# Nanobody designs against the heat shock protein Hsp15

The target was Hsp15 (HslR), a ribosome-associated heat shock protein from Maricaulaceae, and the binder was a 126-residue nanobody.

Target sequence: MSDDAKDNAGVRIDIWLFRARFAKSRAVAAERIASGRIRLERQGQINPVRKPAQTVQPGDFLTLPLKSGPLRIEICALGTRRGPAAEAMALYRVVDIAGP

Starting nanobody: QVQLQESGGGLVMTGGSLRLSCAVSGRTFNIIDMAWFRQAPGKEREFVSGMNLFLGITYSADSVKDRFTISRDKTKNTVYLQMNSLKPEDTAVYYCAASEEHTDFDWDKEDEYDYWGQGTQVTVSS

Here is the predicted structure of the unmutated complex.
Amino acid sequence: MSDDAKDNAGVRIDIWLFRARFAKSRAVAAERIASGRIRLERQGQINPVRKPAQTVQPGDFLTLPLKSGPLRIEICALGTRRGPAAEAMALYRVVDIAGP
Amino acid sequence: QVQLQESGGGLVMTGGSLRLSCAVSGRTFNIIDMAWFRQAPGKEREFVSGMNLFLGITYSADSVKDRFTISRDKTKNTVYLQMNSLKPEDTAVYYCAASEEHTDFDWDKEDEYDYWGQGTQVTVSS
Repeated sequence: MSDDAKDNAGVRIDIWLFRARFAKSRAVAAERIASGRIRLERQGQINPVRKPAQTVQPGDFLTLPLKSGPLRIEICALGTRRGPAAEAMALYRVVDIAGP
Repeated sequence: QVQLQESGGGLVMTGGSLRLSCAVSGRTFNIIDMAWFRQAPGKEREFVSGMNLFLGITYSADSVKDRFTISRDKTKNTVYLQMNSLKPEDTAVYYCAASEEHTDFDWDKEDEYDYWGQGTQVTVSS
């Protein structure tokens, strides 16, 4: 059965960062991506992301290079818009390095 | 649509303490980060301390990190700056700022903050 009602096609990472409120615009998101310090983990492979058009999908992990230290998150949803803060926070979960 | 109101400024002797408050009102549901900046006479406004309201992470300028503590009252959308061991060089107008984004990439950049209060004067005398 095709998953035509549940297609999880990815979204560009620059759009996703904007929706998740990690950047105030896609242009700012693109600048942060271009620095090459964001890591994408998918199927056990960890690679830098340099292109704003790189897609992300639920189940991906991102490591964001915050000044306070790396923040590892799991993408939980792609969203449809840049919504209120609580909606943005629901697009991901923070992953505890020490585990559960 | 968001209003920030600082309070708690005043005159204090060197070595003393003050606690600043920043009350946030209006359409606050988009606010993710809050910070304190300060501007001394003849100088550019500089970052003091900030806090991510959802992640609970705090950040402070090196010059104040051992003396100033940022905190929040979860029930009031109010952020505090506890300033201890005050020095004459801490004399400045202190501004509260708020952002609709995570600012932890560049927390010391004024451009990361969308809303600003009018400021409260802190004067530290010797």

The site mixed basic target residues (R21, K24, R32, K67, R82) with nonpolar ones (F22, P65, L66, P84, A85, M89). All three of the nanobody's CDR loops reached it, CDR3 most extensively. Numbering runs sequentially along each chain and follows no antibody scheme.

Every structure here was modelled, so each effect on binding is a prediction and not a measurement. Each design was built from, and compared with, the best one so far, called the incumbent. All changes were made in the binder.

## 1. D114S

Binder D114, in CDR3, formed a salt bridge with target K24. Swapping it for serine left predicted affinity about the same, and the starting design remained the incumbent. S114 made no lasting contact with the target, which suggested that this bridge contributed little.

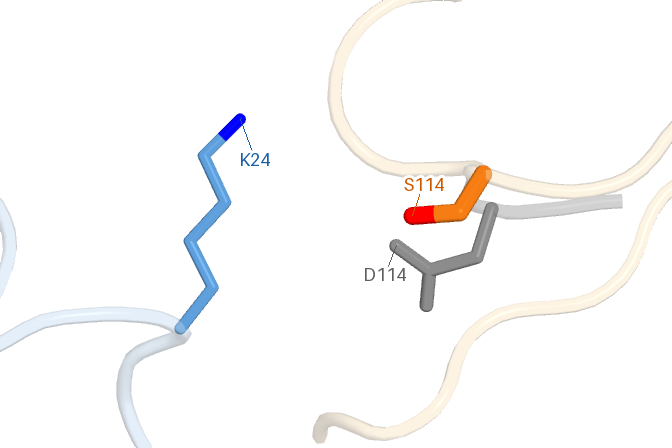
D114S near target K24, with the old side chain in gray, the new one in orange and target residues in blue. The close-ups each come from a single predicted structure, whose polar contacts are dashed; the text goes by what most predictions agree on, which may be fewer bonds.

## 2. L55Y and D106R

Binder L55, in CDR2, only grazed target L71, M89 and V94, while D106, in CDR3, brushed target R32 and K67. The pair made a poorer predicted binder and was dropped. Y55 lay against target M89, Y92 and V94, and R106 put a positive charge near R32. The bulky ring may have fitted poorly despite its contacts, but its effect could not be separated from the arginine's.

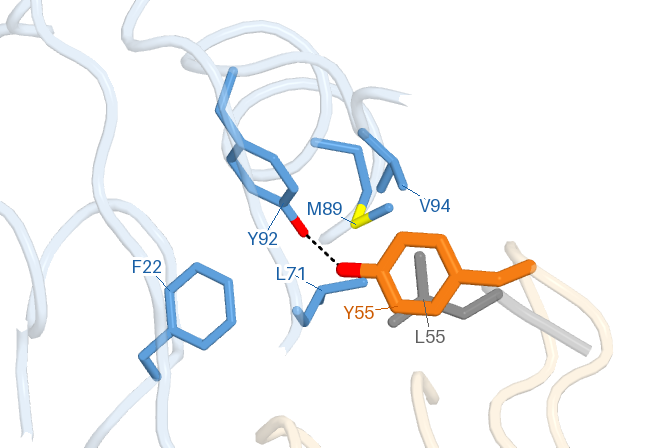
L55Y among target F22, L71, M89, Y92 and V94.

## 3. H102F, D104L and F105W

In CDR3, H102 touched target F22 and hydrogen-bonded to Y92 and the R21 backbone. Binder D104 met target L66 and the K67 backbone, and F105 rested on target F22, R32, P65 and L66.

The modelled interaction was essentially unchanged, so the incumbent stayed. F102 exchanged the Y92 bond for contact with target L71, L104 kept L66 but lost the K67 bond, and W105 reached target I38 and L64. The binder's bonds to K24 also disappeared. Added nonpolar contact may have just offset the polar losses.

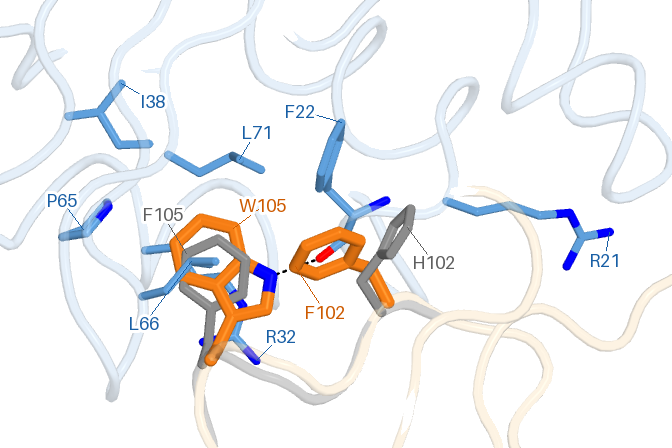
F105W and H102F with target R21, F22, R32, I38, P65, L66 and L71.

## 4. F54W and F105E

Binder F54, in CDR2, sat against the helical target residues A85 and M89, and F105 covered target F22, R32, P65 and L66. With both replaced, the modelled interface improved, and this design became the incumbent.

W54 added contact with target A86. E105 formed a salt bridge with target R37 and a backbone hydrogen bond with P65, while neighbouring binder D104 left L66 and K67. An acid plausibly suited this basic edge, although the two changes shared the credit.

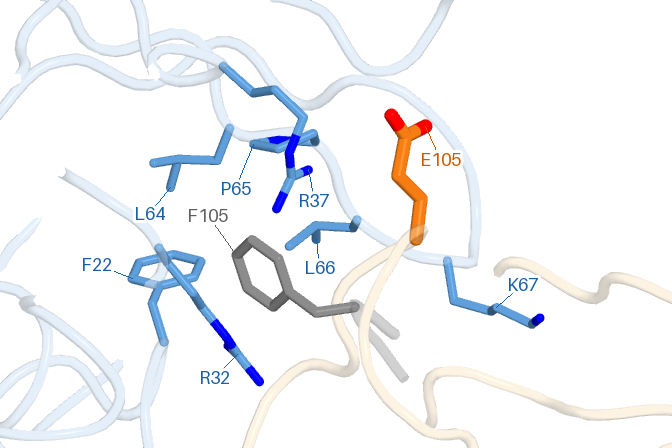
F105E with target F22, R32, R37, L64, P65, L66 and K67.

## 5. D104L

Binder D104 now formed salt bridges with target R32 and R37. Leucine in its place was expected to enhance affinity, and the change was carried forward.

L104 settled against target F22, R32 and L66. Binder D106 picked up a salt bridge to R32, and the backbone of binder T103 hydrogen-bonded to the same arginine. Leucine probably covered the nonpolar patch that F105 had vacated, while its neighbours satisfied the charge. That could explain why the same change brought no net gain in design 3, where position 105 was still aromatic.

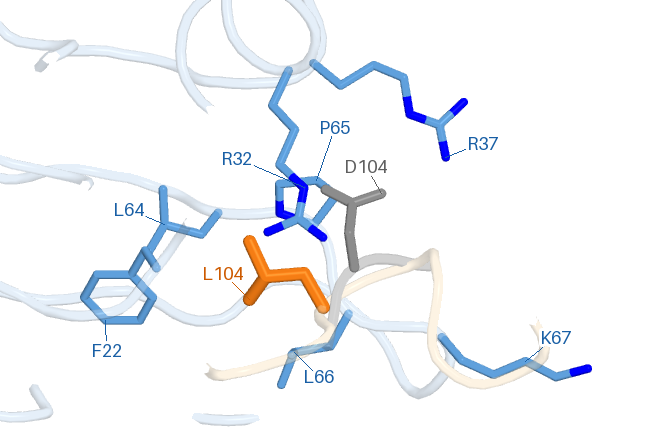
D104L with target F22, R32, R37, L64, P65, L66 and K67.

## 6. L55I, E101P and L104F

Binder L55 touched target L71 and I97, and L104 occupied the patch at F22, R32 and L66. Binder E101, in CDR3, lay along target R21, A23 and K24 and paired with R82. The result was a much poorer predicted binder and was discarded. No reliable binding arrangement emerged, so contacts could not explain it. Proline may have distorted CDR3, or phenylalanine may have crowded the patch.

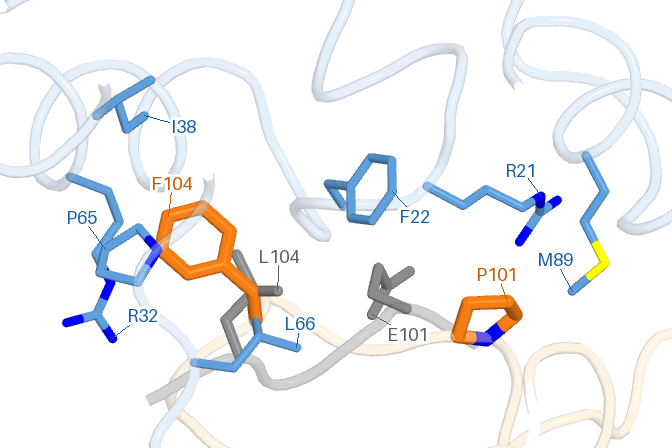
L104F and E101P with target R21, F22, R32, I38, P65, L66 and M89.

## 7. Y59P, H102Q and L104G

Binder Y59, in CDR2, leaned on target K67. H102 engaged target R21, F22, R32 and Y92, and L104 covered F22, R32 and L66. The modelled interface deteriorated sharply, and the incumbent held.

Q102 preserved most of the histidine's interactions, but P59 lost steady contact and G104 only skimmed target P65, L66 and K67. Removing the leucine side chain was a likely cost, though proline could also have strained CDR2.

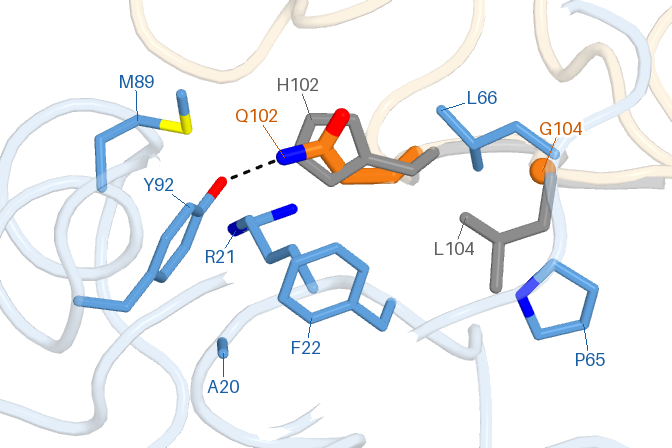
H102Q and L104G with target A20, R21, F22, P65, L66, M89 and Y92.

## 8. I32L, L55K and D106F

Binder I32, in CDR1, contacted target R21 and A85. L55 met target L71 and I97, and D106 paired with target R32. This combination was expected to reduce affinity greatly and was rejected.

L32 added target M89, K55 shifted to V94, and F106 touched R32 without a salt bridge. Binder W54 also slid off target A85 and A86. A lysine on a nonpolar surface may have unsettled CDR2, but no change was tested alone.

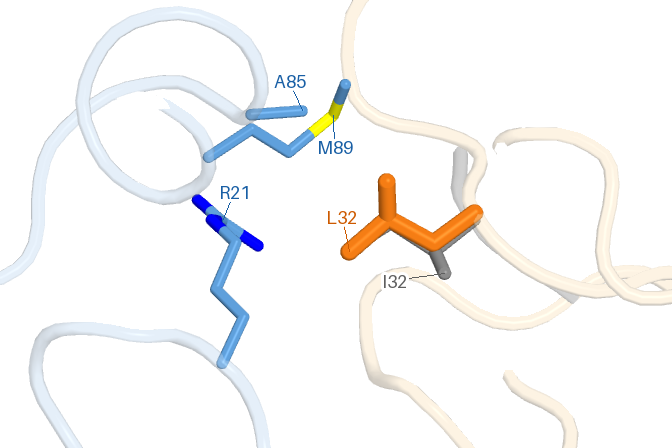
I32L with target R21, A85 and M89.

## 9. D106V and W107I

In CDR3, D106 formed its salt bridge with target R32, and W107 rested against target K67. Predicted affinity hardly moved, so neither change was kept. V106 made only glancing contact with R32, I107 still met K67, and binder D108 gained a salt bridge to that lysine. Neither original side chain appeared essential, perhaps because the new bridge compensated.

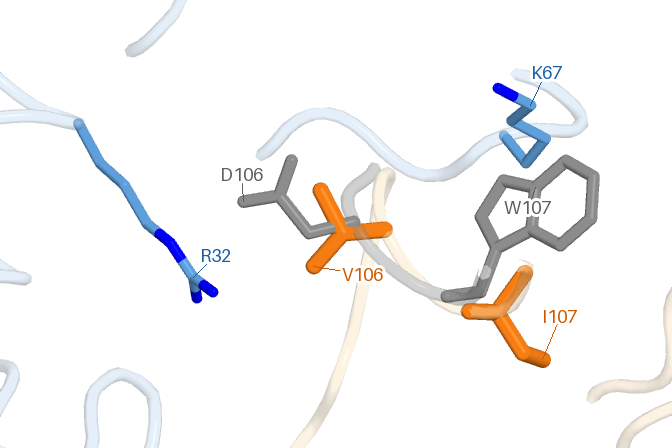
W107I and D106V with target R32 and K67.

## 10. E101I and W107E

Binder E101 ran along target R21, A23 and K24 and paired with R82, while W107 touched target K67. The modelled interaction was about as strong as before, leaving the incumbent in place.

I101 lost R82 but kept the other contacts. E107 formed a salt bridge with target R32 and a backbone hydrogen bond to K67, while binder L104 left target F22. Position 101 seemed to manage without a charge.

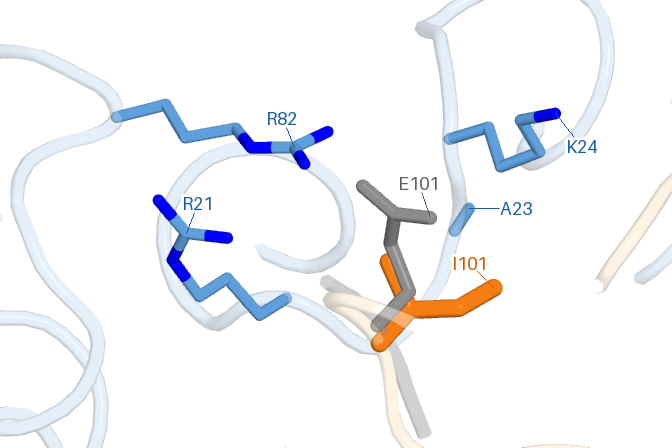
E101I with target R21, A23, K24 and R82.

## 11. F29A, N30H and L55S

In CDR1, F29 and N30 both touched target P84, and N30 hydrogen-bonded to the A85 backbone. Binder L55 lay on target L71 and I97. The modelled interaction became much weaker, and the changes were abandoned.

A29 gave up P84 but made a backbone bond to A85, H30 bonded to target R21, and S55 had no stable contact. Shrinking two hydrophobic side chains probably cost more than the hydrogen bonds returned.

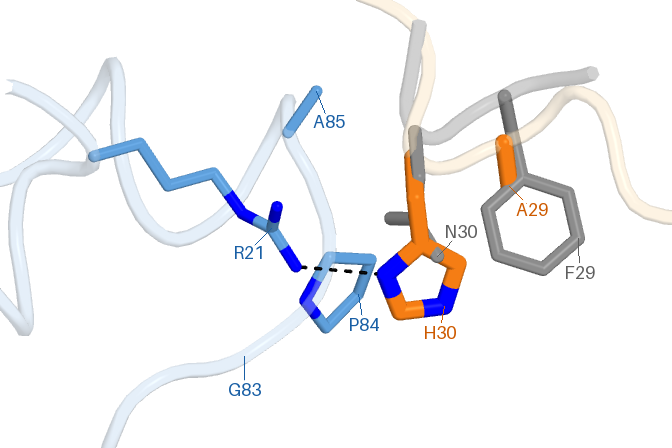
N30H and F29A with target R21, G83, P84 and A85.

## 12. F29Y, I57L and Y59K

Binder F29 touched target P84. In CDR2, I57 lightly brushed target L66, S68 and I97, and Y59 met K67. The modelled interface deteriorated, so the incumbent was retained.

Y29 and K59 kept the same partners, and L57 sat more firmly against S68 and I97. The contacts did not explain the decline, though repulsion between binder K59 and target K67 was possible.

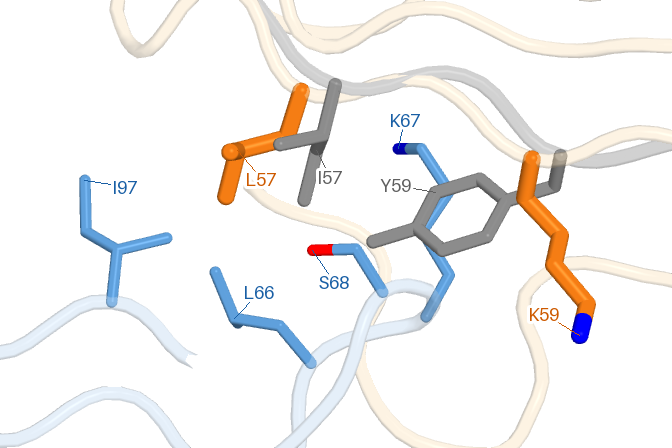
I57L and Y59K with target L66, K67, S68 and I97.

## 13. L55T and E112R

Binder L55 contacted target L71 and I97, and E112, in CDR3, formed a salt bridge with target R32. These changes were expected to reduce affinity substantially and were not kept.

T55 merely grazed target V94, while R112 brought its positive charge close to R32. Binder E101 and W107 also lost contacts. Either the charge reversal or the loss of leucine could have been responsible.

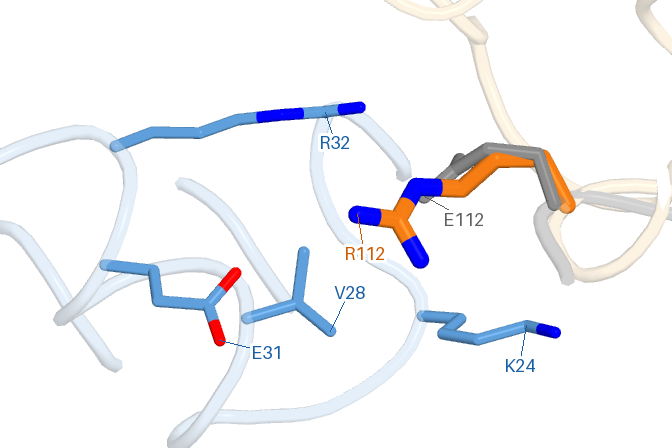
E112R with target K24, V28, E31 and R32.

## 14. Y59A and L104K

Binder Y59 lay against target K67, and L104 against target F22, R32 and L66. This design was a far poorer predicted binder than the incumbent, which stayed.

A59 still reached K67. K104, however, left F22 and L66 and sat beside the similarly charged R32, which lost its bonds to binder T103 and D106. Lysine was the likelier culprit, since it both uncovered the patch and introduced repulsion.

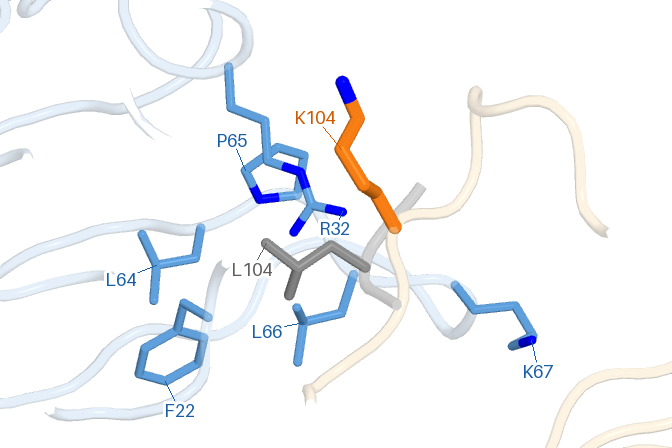
L104K with target F22, R32, L64, P65, L66 and K67.

## 15. T103F

Binder T103, in CDR3, hydrogen-bonded through its backbone to target R32. With phenylalanine there, the modelled interface deteriorated markedly, and threonine was retained.

F103 had only faint contact with target L66, the R32 bond was gone, and binder L104 came away from F22 and R32. The bond alone was an unlikely explanation, because designs 9 and 10 had lost it at no net cost. Threonine may instead have helped shape the loop.

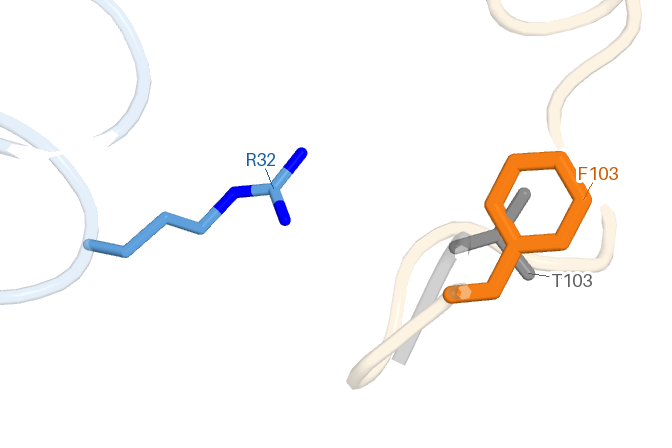
T103F near target R32.

## 16. T103D

The same threonine, with its backbone bond to target R32, was replaced by aspartate. The modelled interaction got far weaker, and the incumbent was unchanged.

D103 only skimmed target R32, L66 and K67, forming no salt bridge despite the basic surroundings. With an aromatic and an acid both faring poorly, threonine's small, branched side chain seemed to support the local conformation, although the contacts did not establish this.

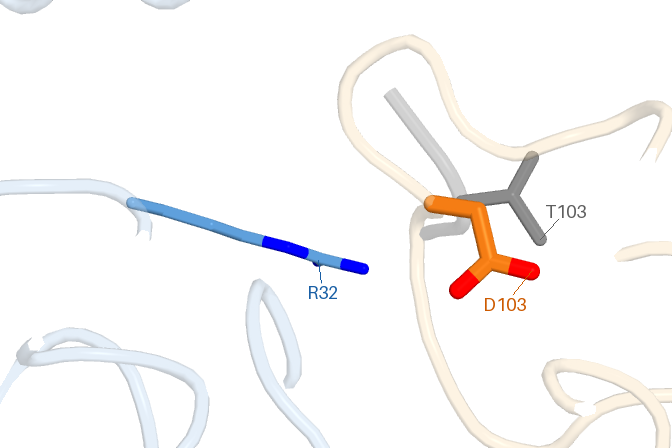
T103D near target R32.

## 17. W54F, T58K and E101Y

Binder W54 touched target A85, A86 and M89, while T58, also in CDR2, had no regular partner. E101 contacted target R21, A23, K24 and R82. Together the changes gave a better predicted binder, which became the incumbent.

The restored F54 kept A85 and M89, and K58 made no persistent contact. Y101 lay along R21, A23 and K24 without the R82 bridge, and binder D108 paired with target K67. A flat ring may have suited the aliphatic stretches of R21 and K24, but the gain could not be assigned to one change.

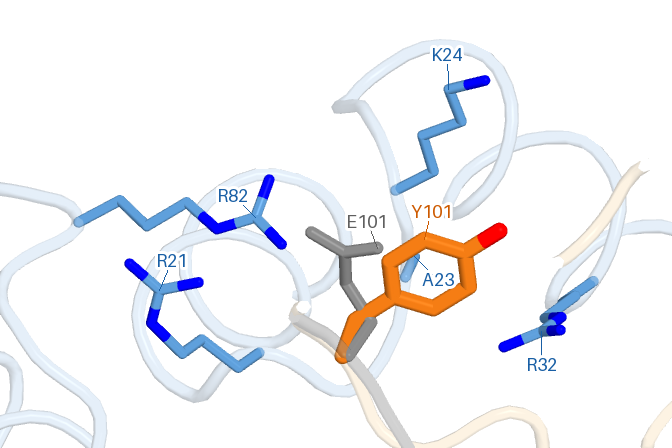
E101Y with target R21, A23, K24, R32 and R82.

## 18. L55I, I57V and D106R

Binder L55 touched target L71, I57 touched target I97, and D106 paired with target R32. No appreciable shift in affinity was predicted, and the incumbent stood.

I55 contacted L71 and I97, and V57 kept I97, so similar aliphatic residues appeared interchangeable. R106 was tolerated despite sitting near R32. In hindsight, this pointed toward L55Y in design 2 and away from L55I in design 6.

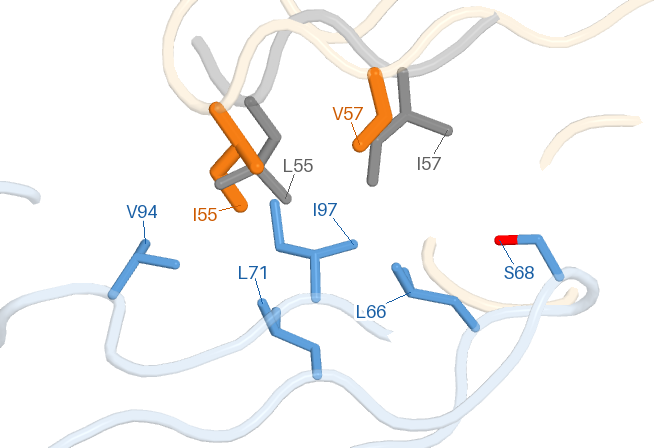
L55I and I57V with target L66, S68, L71, V94 and I97.

## What the target wanted from a binder

Design 17 was the best overall, a far better predicted binder than the start, with a confidently modelled interface. It carried T58K, E101Y, D104L and F105E.

Final nanobody: QVQLQESGGGLVMTGGSLRLSCAVSGRTFNIIDMAWFRQAPGKEREFVSGMNLFLGIKYSADSVKDRFTISRDKTKNTVYLQMNSLKPEDTAVYYCAASEYHTLEDWDKEDEYDYWGQGTQVTVSS

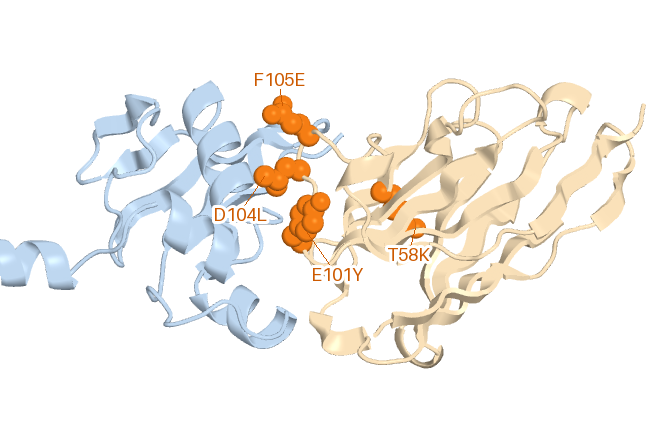
The final complex, with the target in pale blue, the binder in pale orange and side chains that differ from the start as orange spheres.

The predictions favored a CDR3 that covered nonpolar surface and placed acids around it. Binder L104 on target F22 and L66 had the clearest support, alongside E105 paired with target R37. Position 103 favored threonine, H102 bonded to target R21 and Y92, and position 101 accommodated tyrosine along R21, A23 and K24. Outside CDR3, the favored pattern was F29 on target P84, an aromatic at 54 on A85 and M89, and leucine or isoleucine at 55 on L71.

Binder positions 106, 107 and 114 looked forgiving. The clearest thing to avoid was phenylalanine or aspartate at 103. On the weaker evidence of combined changes, the predictions also disfavored glycine, lysine or phenylalanine at 104, polar or charged residues at 55, proline at 59 or 101, and arginine at 112 beside target R32.